# Side-chain swaps in a minibinder against a Streptomyces I36 protein

The starting design was a 90-residue minibinder modelled against a peptidase inhibitor family I36 protein from Streptomyces. All structures and binding outcomes here are predictions, with no experimental measurement behind them.

Target: MGSNEGCPTEKFGNDWYCFYQYDSYGGRRLQWNAAHTSKIYFSKYDFVNKTSSWVNGGGKTIYVYGRTRTGDDSSCTKHLWTESKHFKDDDNGYDNQADCFKTS

Starting binder: HINPFYQIQAEFENPNAKSPAQKELSKSYADFMLALAKHGVPIVIDQKADSLAGVIKAYRKPVAKIKDPEAKKAGEAFLKSLDAYRKALQ

Here is the predicted structure of the unmutated complex.
Amino acid sequence: MGSNEGCPTEKFGNDWYCFYQYDSYGGRRLQWNAAHTSKIYFSKYDFVNKTSSWVNGGGKTIYVYGRTRTGDDSSCTKHLWTESKHFKDDDNGYDNQADCFKTS
Amino acid sequence: HINPFYQIQAEFENPNAKSPAQKELSKSYADFMLALAKHGVPIVIDQKADSLAGVIKAYRKPVAKIKDPEAKKAGEAFLKSLDAYRKALQ
Repeated sequence: MGSNEGCPTEKFGNDWYCFYQYDSYGGRRLQWNAAHTSKIYFSKYDFVNKTSSWVNGGGKTIYVYGRTRTGDDSSCTKHLWTESKHFKDDDNGYDNQADCFKTS
Repeated sequence: HINPFYQIQAEFENPNAKSPAQKELSKSYADFMLALAKHGVPIVIDQKADSLAGVIKAYRKPVAKIKDPEAKKAGEAFLKSLDAYRKALQ
């Protein structure tokens, strides 16, 4: 099994970011490419609070944000985690909290 | 745990494709992914399927939603190649 669980590899472009609904890279996969230095909101893709595992297959750092206040997923102001290039996480303490992300 | 969807996806990425249908599938998948990357187009894929027919279904809706003409055309070519590969296995 490679470092990207279904996430496209760098032979298909350099900056693949995949967010998965369930742990162990299961459920729906939101796959994304290109650098995005402004926040991209998961609400556009019906993916608010739905990330439980992820793959950074790209060459950029990913910064993921969520809510500061319970019930307010539109603000996307609280930094939850940062994922270095070529790292992945099959389950980590931020299940179902992510509202938006950006890249370096 | 190995997701059956990923086992089927490995057939799109097979560098040792044996048949013309699989070779065309691998080319069309690469073209589709490169077009998504070129235009920064995200897709959401439901990974429940455990058959080629189910995988085709899982990609149909995301491709239909693509607005960028080049990425959409590449996605449609991928779907056509995927269906041809499925038929070649029957």

The binder laid a short strand, I43 to D46, along the target's R28 to Q31, pairing backbone with backbone. Just before that strand, P42 rested on target W32 and Y45; just after it, Q47 hydrogen-bonded to target Y25, G27 and R29. The binder's second helix covered a hydrophobic patch formed by target P8, F12 and W16, while Y6 and Q9 on its first helix reached target E5, G6, Y25 and R29.

Each trial was built on the current lead, initially this design, and compared with it.

## The paired strand and the helices beside it

After E13A, P42S and I45E in trial 1, predicted affinity was about level with the current lead. Binder S42 traded proline's packing for a hydrogen bond to target H36, E45 paired with target Q31 instead of R29, and A13 made no steady contact. The pose shifted, and new helix contacts may have offset those lost. The swaps were not kept.

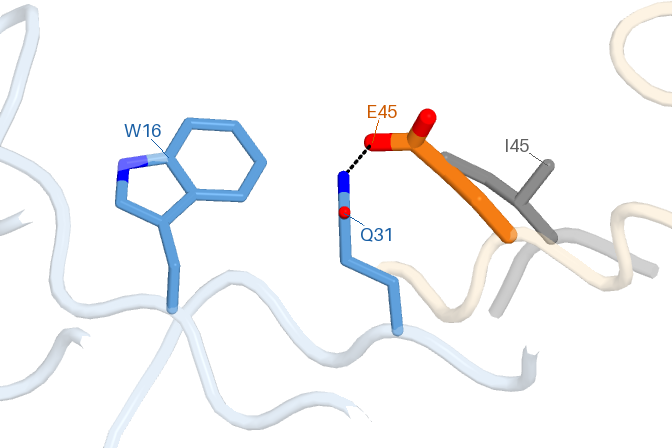
I45E near target W16 and Q31, with the old binder laid onto the new pose; in close-ups the old side chain is gray, the new one orange and target residues blue. Only one of the repeated predictions is pictured each time, with dashes for its possible hydrogen bonds; a bond that most other predictions lack is treated as absent in the text.

Trial 2 tested Y6F and L34A, and the computed effect was neutral, so neither was retained. Lacking the hydroxyl, binder F6 lost tyrosine's hydrogen bonds to the backbone of target E5 and Y25 but still packed there. A34 only grazed target F12, which leucine had covered. Both lost interactions seemed dispensable.

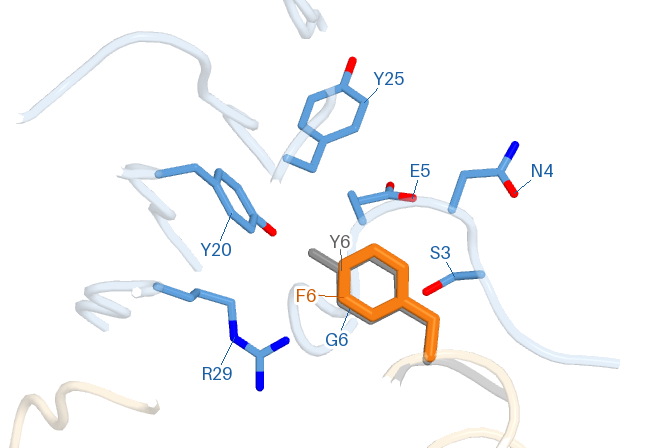
Y6F beside target N4, E5, G6 and Y25.

With Q9L and E13S in trial 3, modelled engagement was comparable, and the lead stood. Leucine could not reproduce glutamine's hydrogen bonds to target G6 and R29. Binder S13, however, gained a backbone hydrogen bond to target K11 and packed on F12, possibly compensating.

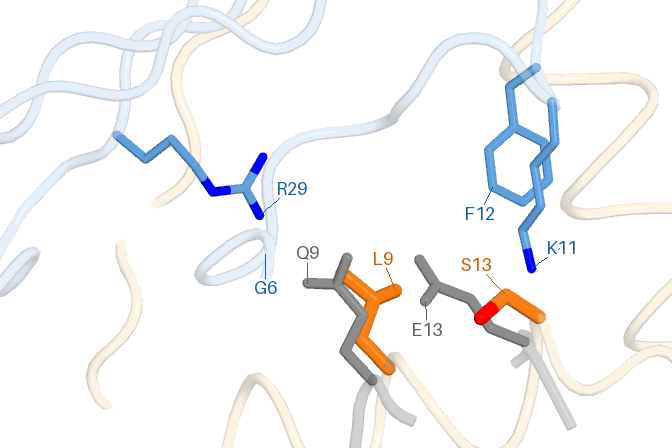
E13S and Q9L with target G6, K11, F12 and R29.

In trial 4, Y29D, A37S and I43V made no real difference to predicted binding and were dropped. Binder D29 gave up the aromatic packing on target F12, and S37 kept target N33 but lost W16. V43 preserved the pairing with target Q31, as one might expect from another β-branched residue.

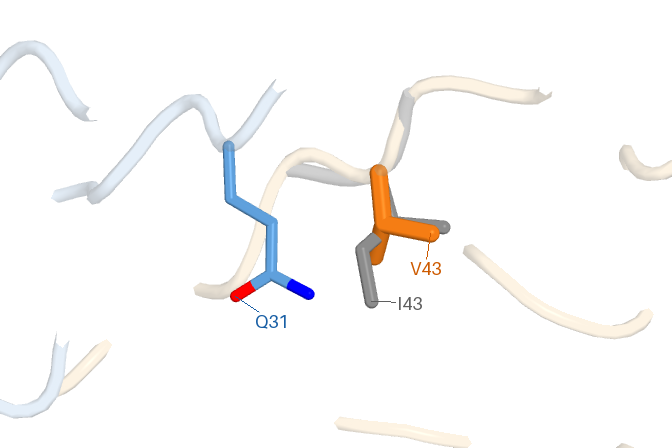
I43V against target Q31.

Given Y29K and P42V in trial 5, the binder was expected to bind worse. No reliable pose emerged, leaving no new contacts to interpret. Both original residues had packed on target aromatics, Y29 on F12 and P42 on W32 and Y45, but the loss cannot be pinned on either swap.

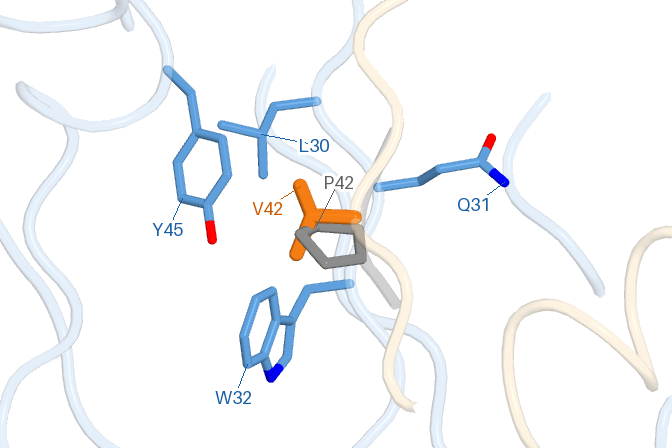
P42V near target L30, W32 and Y45.

The affinity predicted for I43L, I45L and Q47M in trial 6 roughly equalled the current lead's, which stayed in place. The leucines lost the strand pairing, and binder M47 replaced glutamine's hydrogen-bond network with simple packing on target R29. Elsewhere, binder E13 gained a salt bridge to target K11 and the two chains' F12 residues met, perhaps making up the deficit.

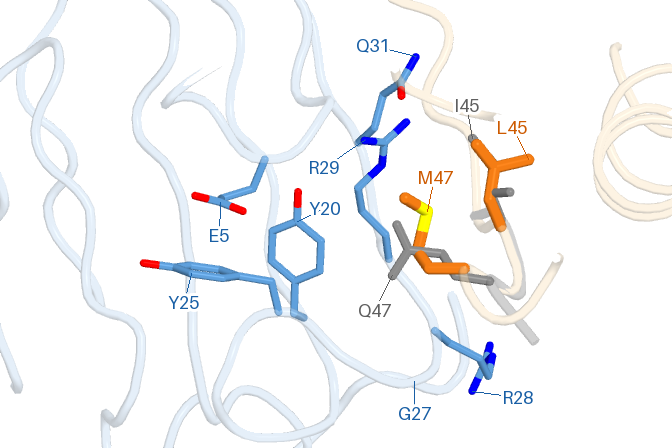
Q47M and I45L with target Y25, G27, R29 and Q31.

After A37M, I43V and D46N in trial 7, the model showed a loss in affinity. Binder V43 and N46 kept their predecessors' contacts, whereas M37 held target W16 but lost N33. Methionine may be too bulky there, though D46N also removed a negative charge beside target R28.

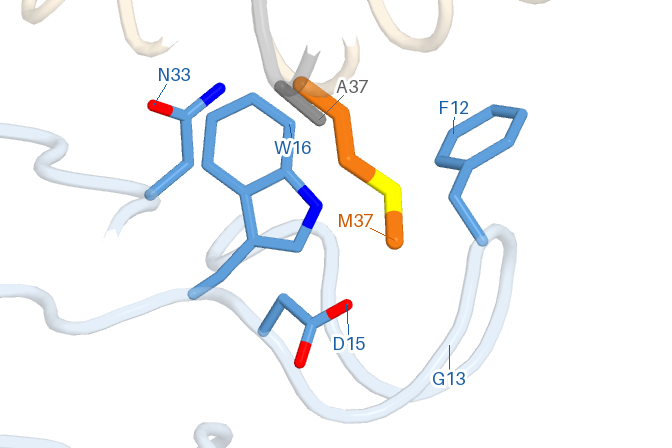
A37M near target F12, W16 and N33.

Trial 8 tested V44E and Q47E, and the prediction was strongly unfavorable, with no dependable pose. Binder V44 had lain on target R28 and L30, where a carboxylate could be costly to bury. Glutamate at 47 also lacks the amide donor that glutamine can offer to target backbone carbonyls. Either could have contributed.

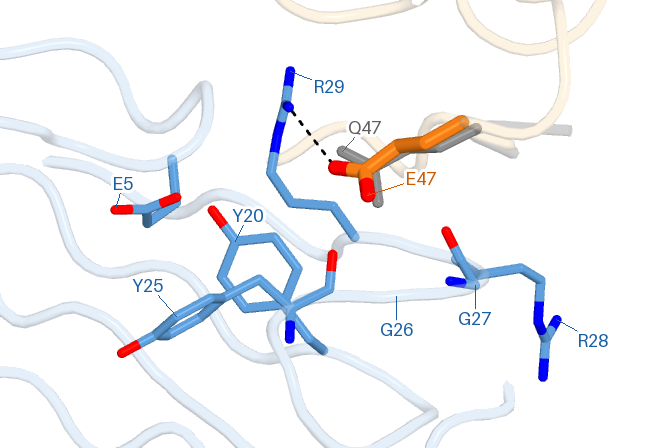
Q47E near target Y25, G27 and R29.

With A37M, P42W and I43L in trial 9, predicted engagement was reduced, and again the binder could not be placed with confidence. Larger side chains at binder 37 and 42 might have crowded the surface around target W32 and N33, but no contacts were available to confirm that.

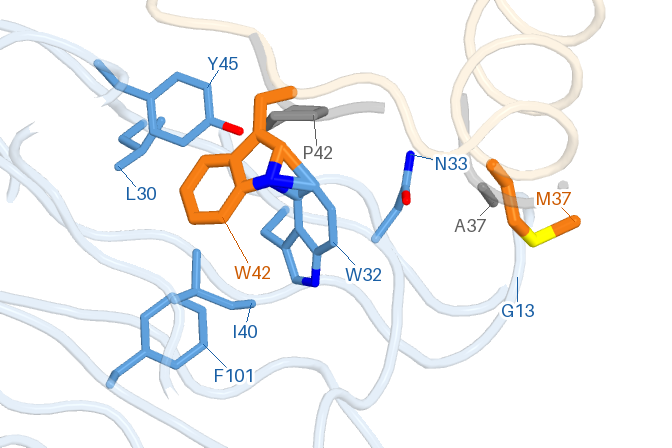
P42W and A37M with target W32, N33 and Y45.

## The first helix and the surface around target R29

In trial 10, Y6H and L34A made the binder bind better in the model, and this became the current lead. Binder H6 hydrogen-bonded to the backbone of target N4 and E5 while still packing on Y25; A34 had no steady contact. Since L34A had been neutral alongside phenylalanine at 6, histidine probably made the difference, its compact polar ring suiting that exposed backbone.

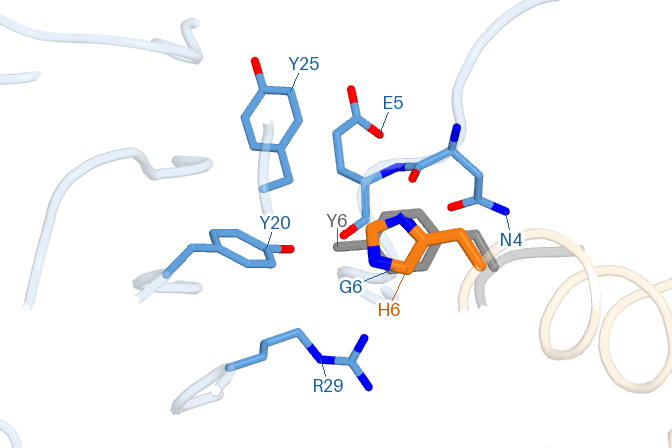
Y6H beside target N4, E5, G6 and Y25.

Given Q9E and L89Q as well in trial 11, the binder was predicted to bind better again, and both were carried forward. Binder E9 gave up the contacts with target G6 and turned glutamine's hydrogen bond to R29 into a salt bridge. Position 89 had no steady target contact before or after, so the charge pair is the likelier cause, although it was not tested alone.

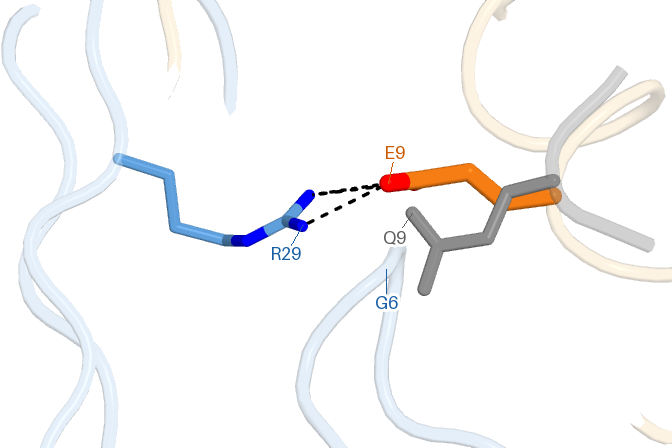
Q9E with target G6 and R29.

The computed affinity with E9L and D46A in trial 12 trailed far behind the current lead's. Binder L9 lost the salt bridge, and A46 hardly reached target R28. Leucine at 9 had been tolerated in trial 3, but there it replaced a neutral residue and D46 remained. Removing acids from beside both target arginines plausibly explains the steep drop.

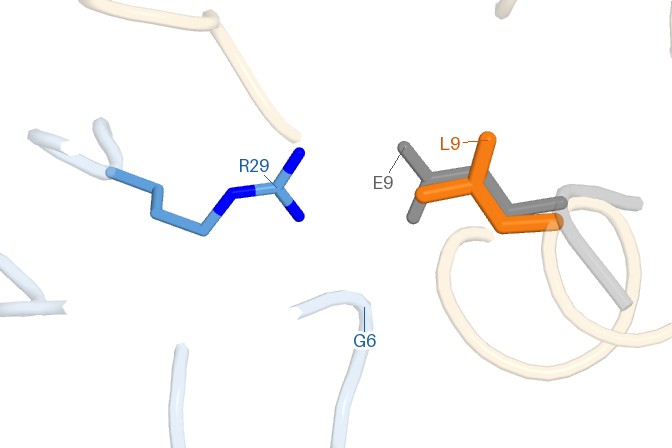
E9L with target G6 and R29.

After H6Y, Q7K and P42A in trial 13, predicted affinity fell sharply. The restored binder Y6 packed on target E5 and G6 but lacked histidine's hydrogen bond and its contact with Y25. K7 stayed clear of the target, and A42 kept proline's partners. Undoing the histidine probably mattered, but the contacts do not fully explain so large a loss.

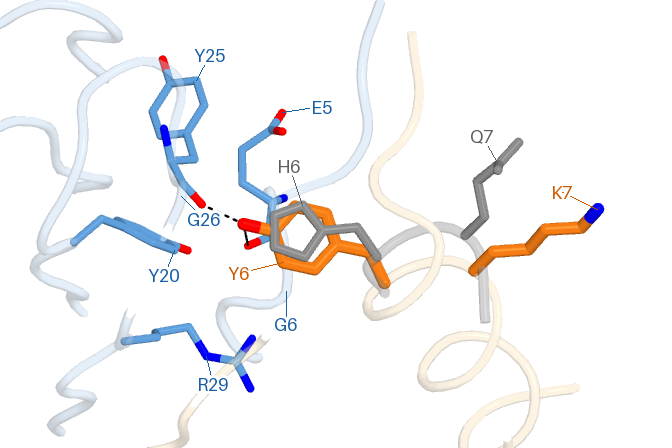
H6Y and Q7K near target E5, G6 and Y25.

## The hydrophobic patches and the strand's ends

Trial 14 tested M33F and Q47S, and the computed effect was strongly unfavorable. Binder F33 touched the same target P8, F12 and W16 as methionine, while the short S47 held G27 but lost Y20, Y25 and R29. Since Q47M had shed the hydrogen bonds without a net penalty, lost reach at 47 or a poor fit of the rigid ring at 33 may have counted for more.

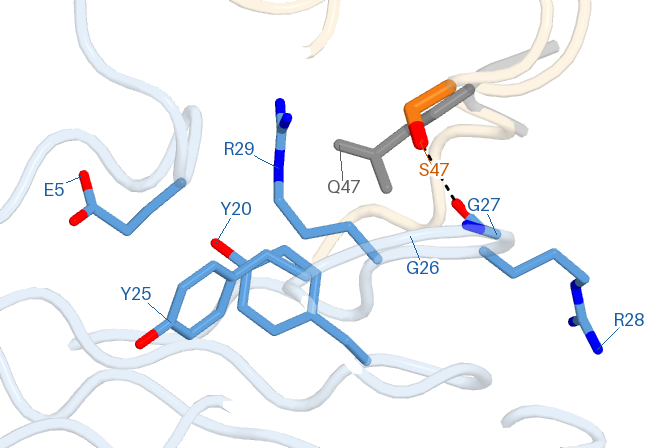
Q47S near target Y20, Y25, G27 and R29.

With H6I, A37T and I43T in trial 15, modelled engagement was reduced. Binder I6 lost the hydrogen bond to target E5 and the packing on Y25, and T37 only brushed target N33. T43 kept its pairing with target Q31 and replaced packing with a hydrogen bond, leaving positions 6 and 37 as the likelier culprits.

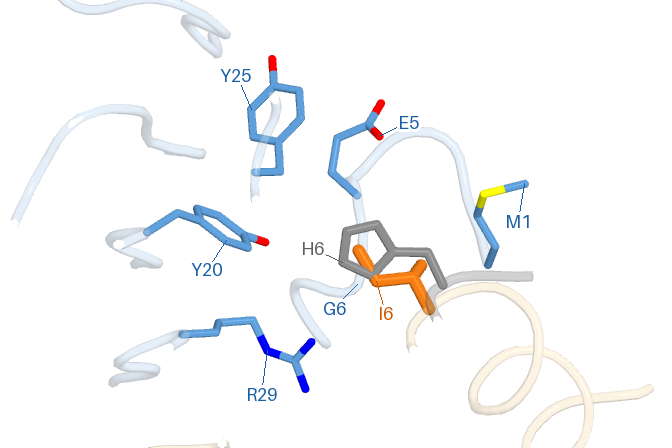
H6I beside target E5, G6 and Y25.

In trial 16, E13Y, P42I and Y59L improved predicted binding, and all three were kept. Binder I42 added target L30 and H36 to proline's W32 and Y45, and nearby V44 gained target Y45 and F47. Y13 packed on target F12, as glutamate had, but no longer on K11. L59 lost tyrosine's hydrogen bond to target R29, and H6 slipped off target Y25. Fuller hydrophobic packing around 42 is an attractive explanation, but no swap was isolated, and the similar valine had fared worse alongside Y29K.

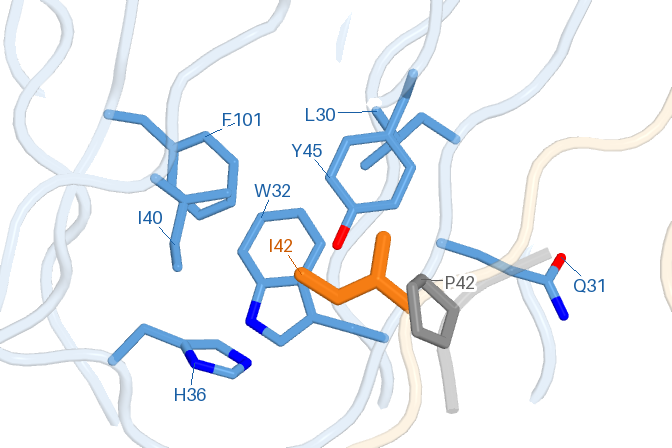
P42I among target L30, W32, H36 and Y45.

## What the target asks of a binder

The best design came from trial 16 and carried Y6H, Q9E, E13Y, L34A, P42I, Y59L and L89Q. Its interface was modelled confidently, and it was predicted to bind far better than the starting design.

Final binder: HINPFHQIEAEFYNPNAKSPAQKELSKSYADFMAALAKHGVIIVIDQKADSLAGVIKALRKPVAKIKDPEAKKAGEAFLKSLDAYRKAQQ

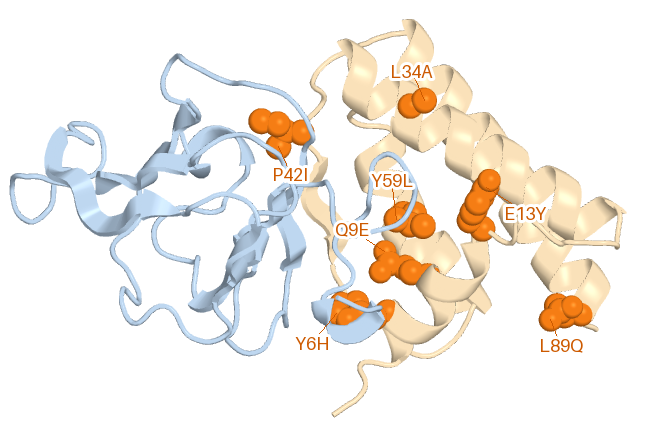
The final complex, with the target pale blue, the binder pale orange and side chains that differ from the start as orange spheres.

The predictions favor a binder strand paired with target R29 to Q31, with a hydrophobic V44 over target L30, glutamine at 47 reaching target Y25 and G27, and isoleucine at 42 against target W32 and Y45. On the first helix they favor histidine at 6, bonding to the backbone of target N4 and E5, and glutamate at 9 opposite target R29, with D46 retained beside target R28. Target F12 and W16 were best served by hydrophobic cover from binder Y13, Y29, A30, M33 and L36, with a small residue at 37; L34 was dispensable.

The changes to avoid, all inferred from combined swaps, are removing the acids at binder 9 and 46, replacing H6, enlarging 37 beyond serine, placing tryptophan at 42, introducing glutamate at 44 and 47, and pairing phenylalanine at 33 with a short side chain at 47.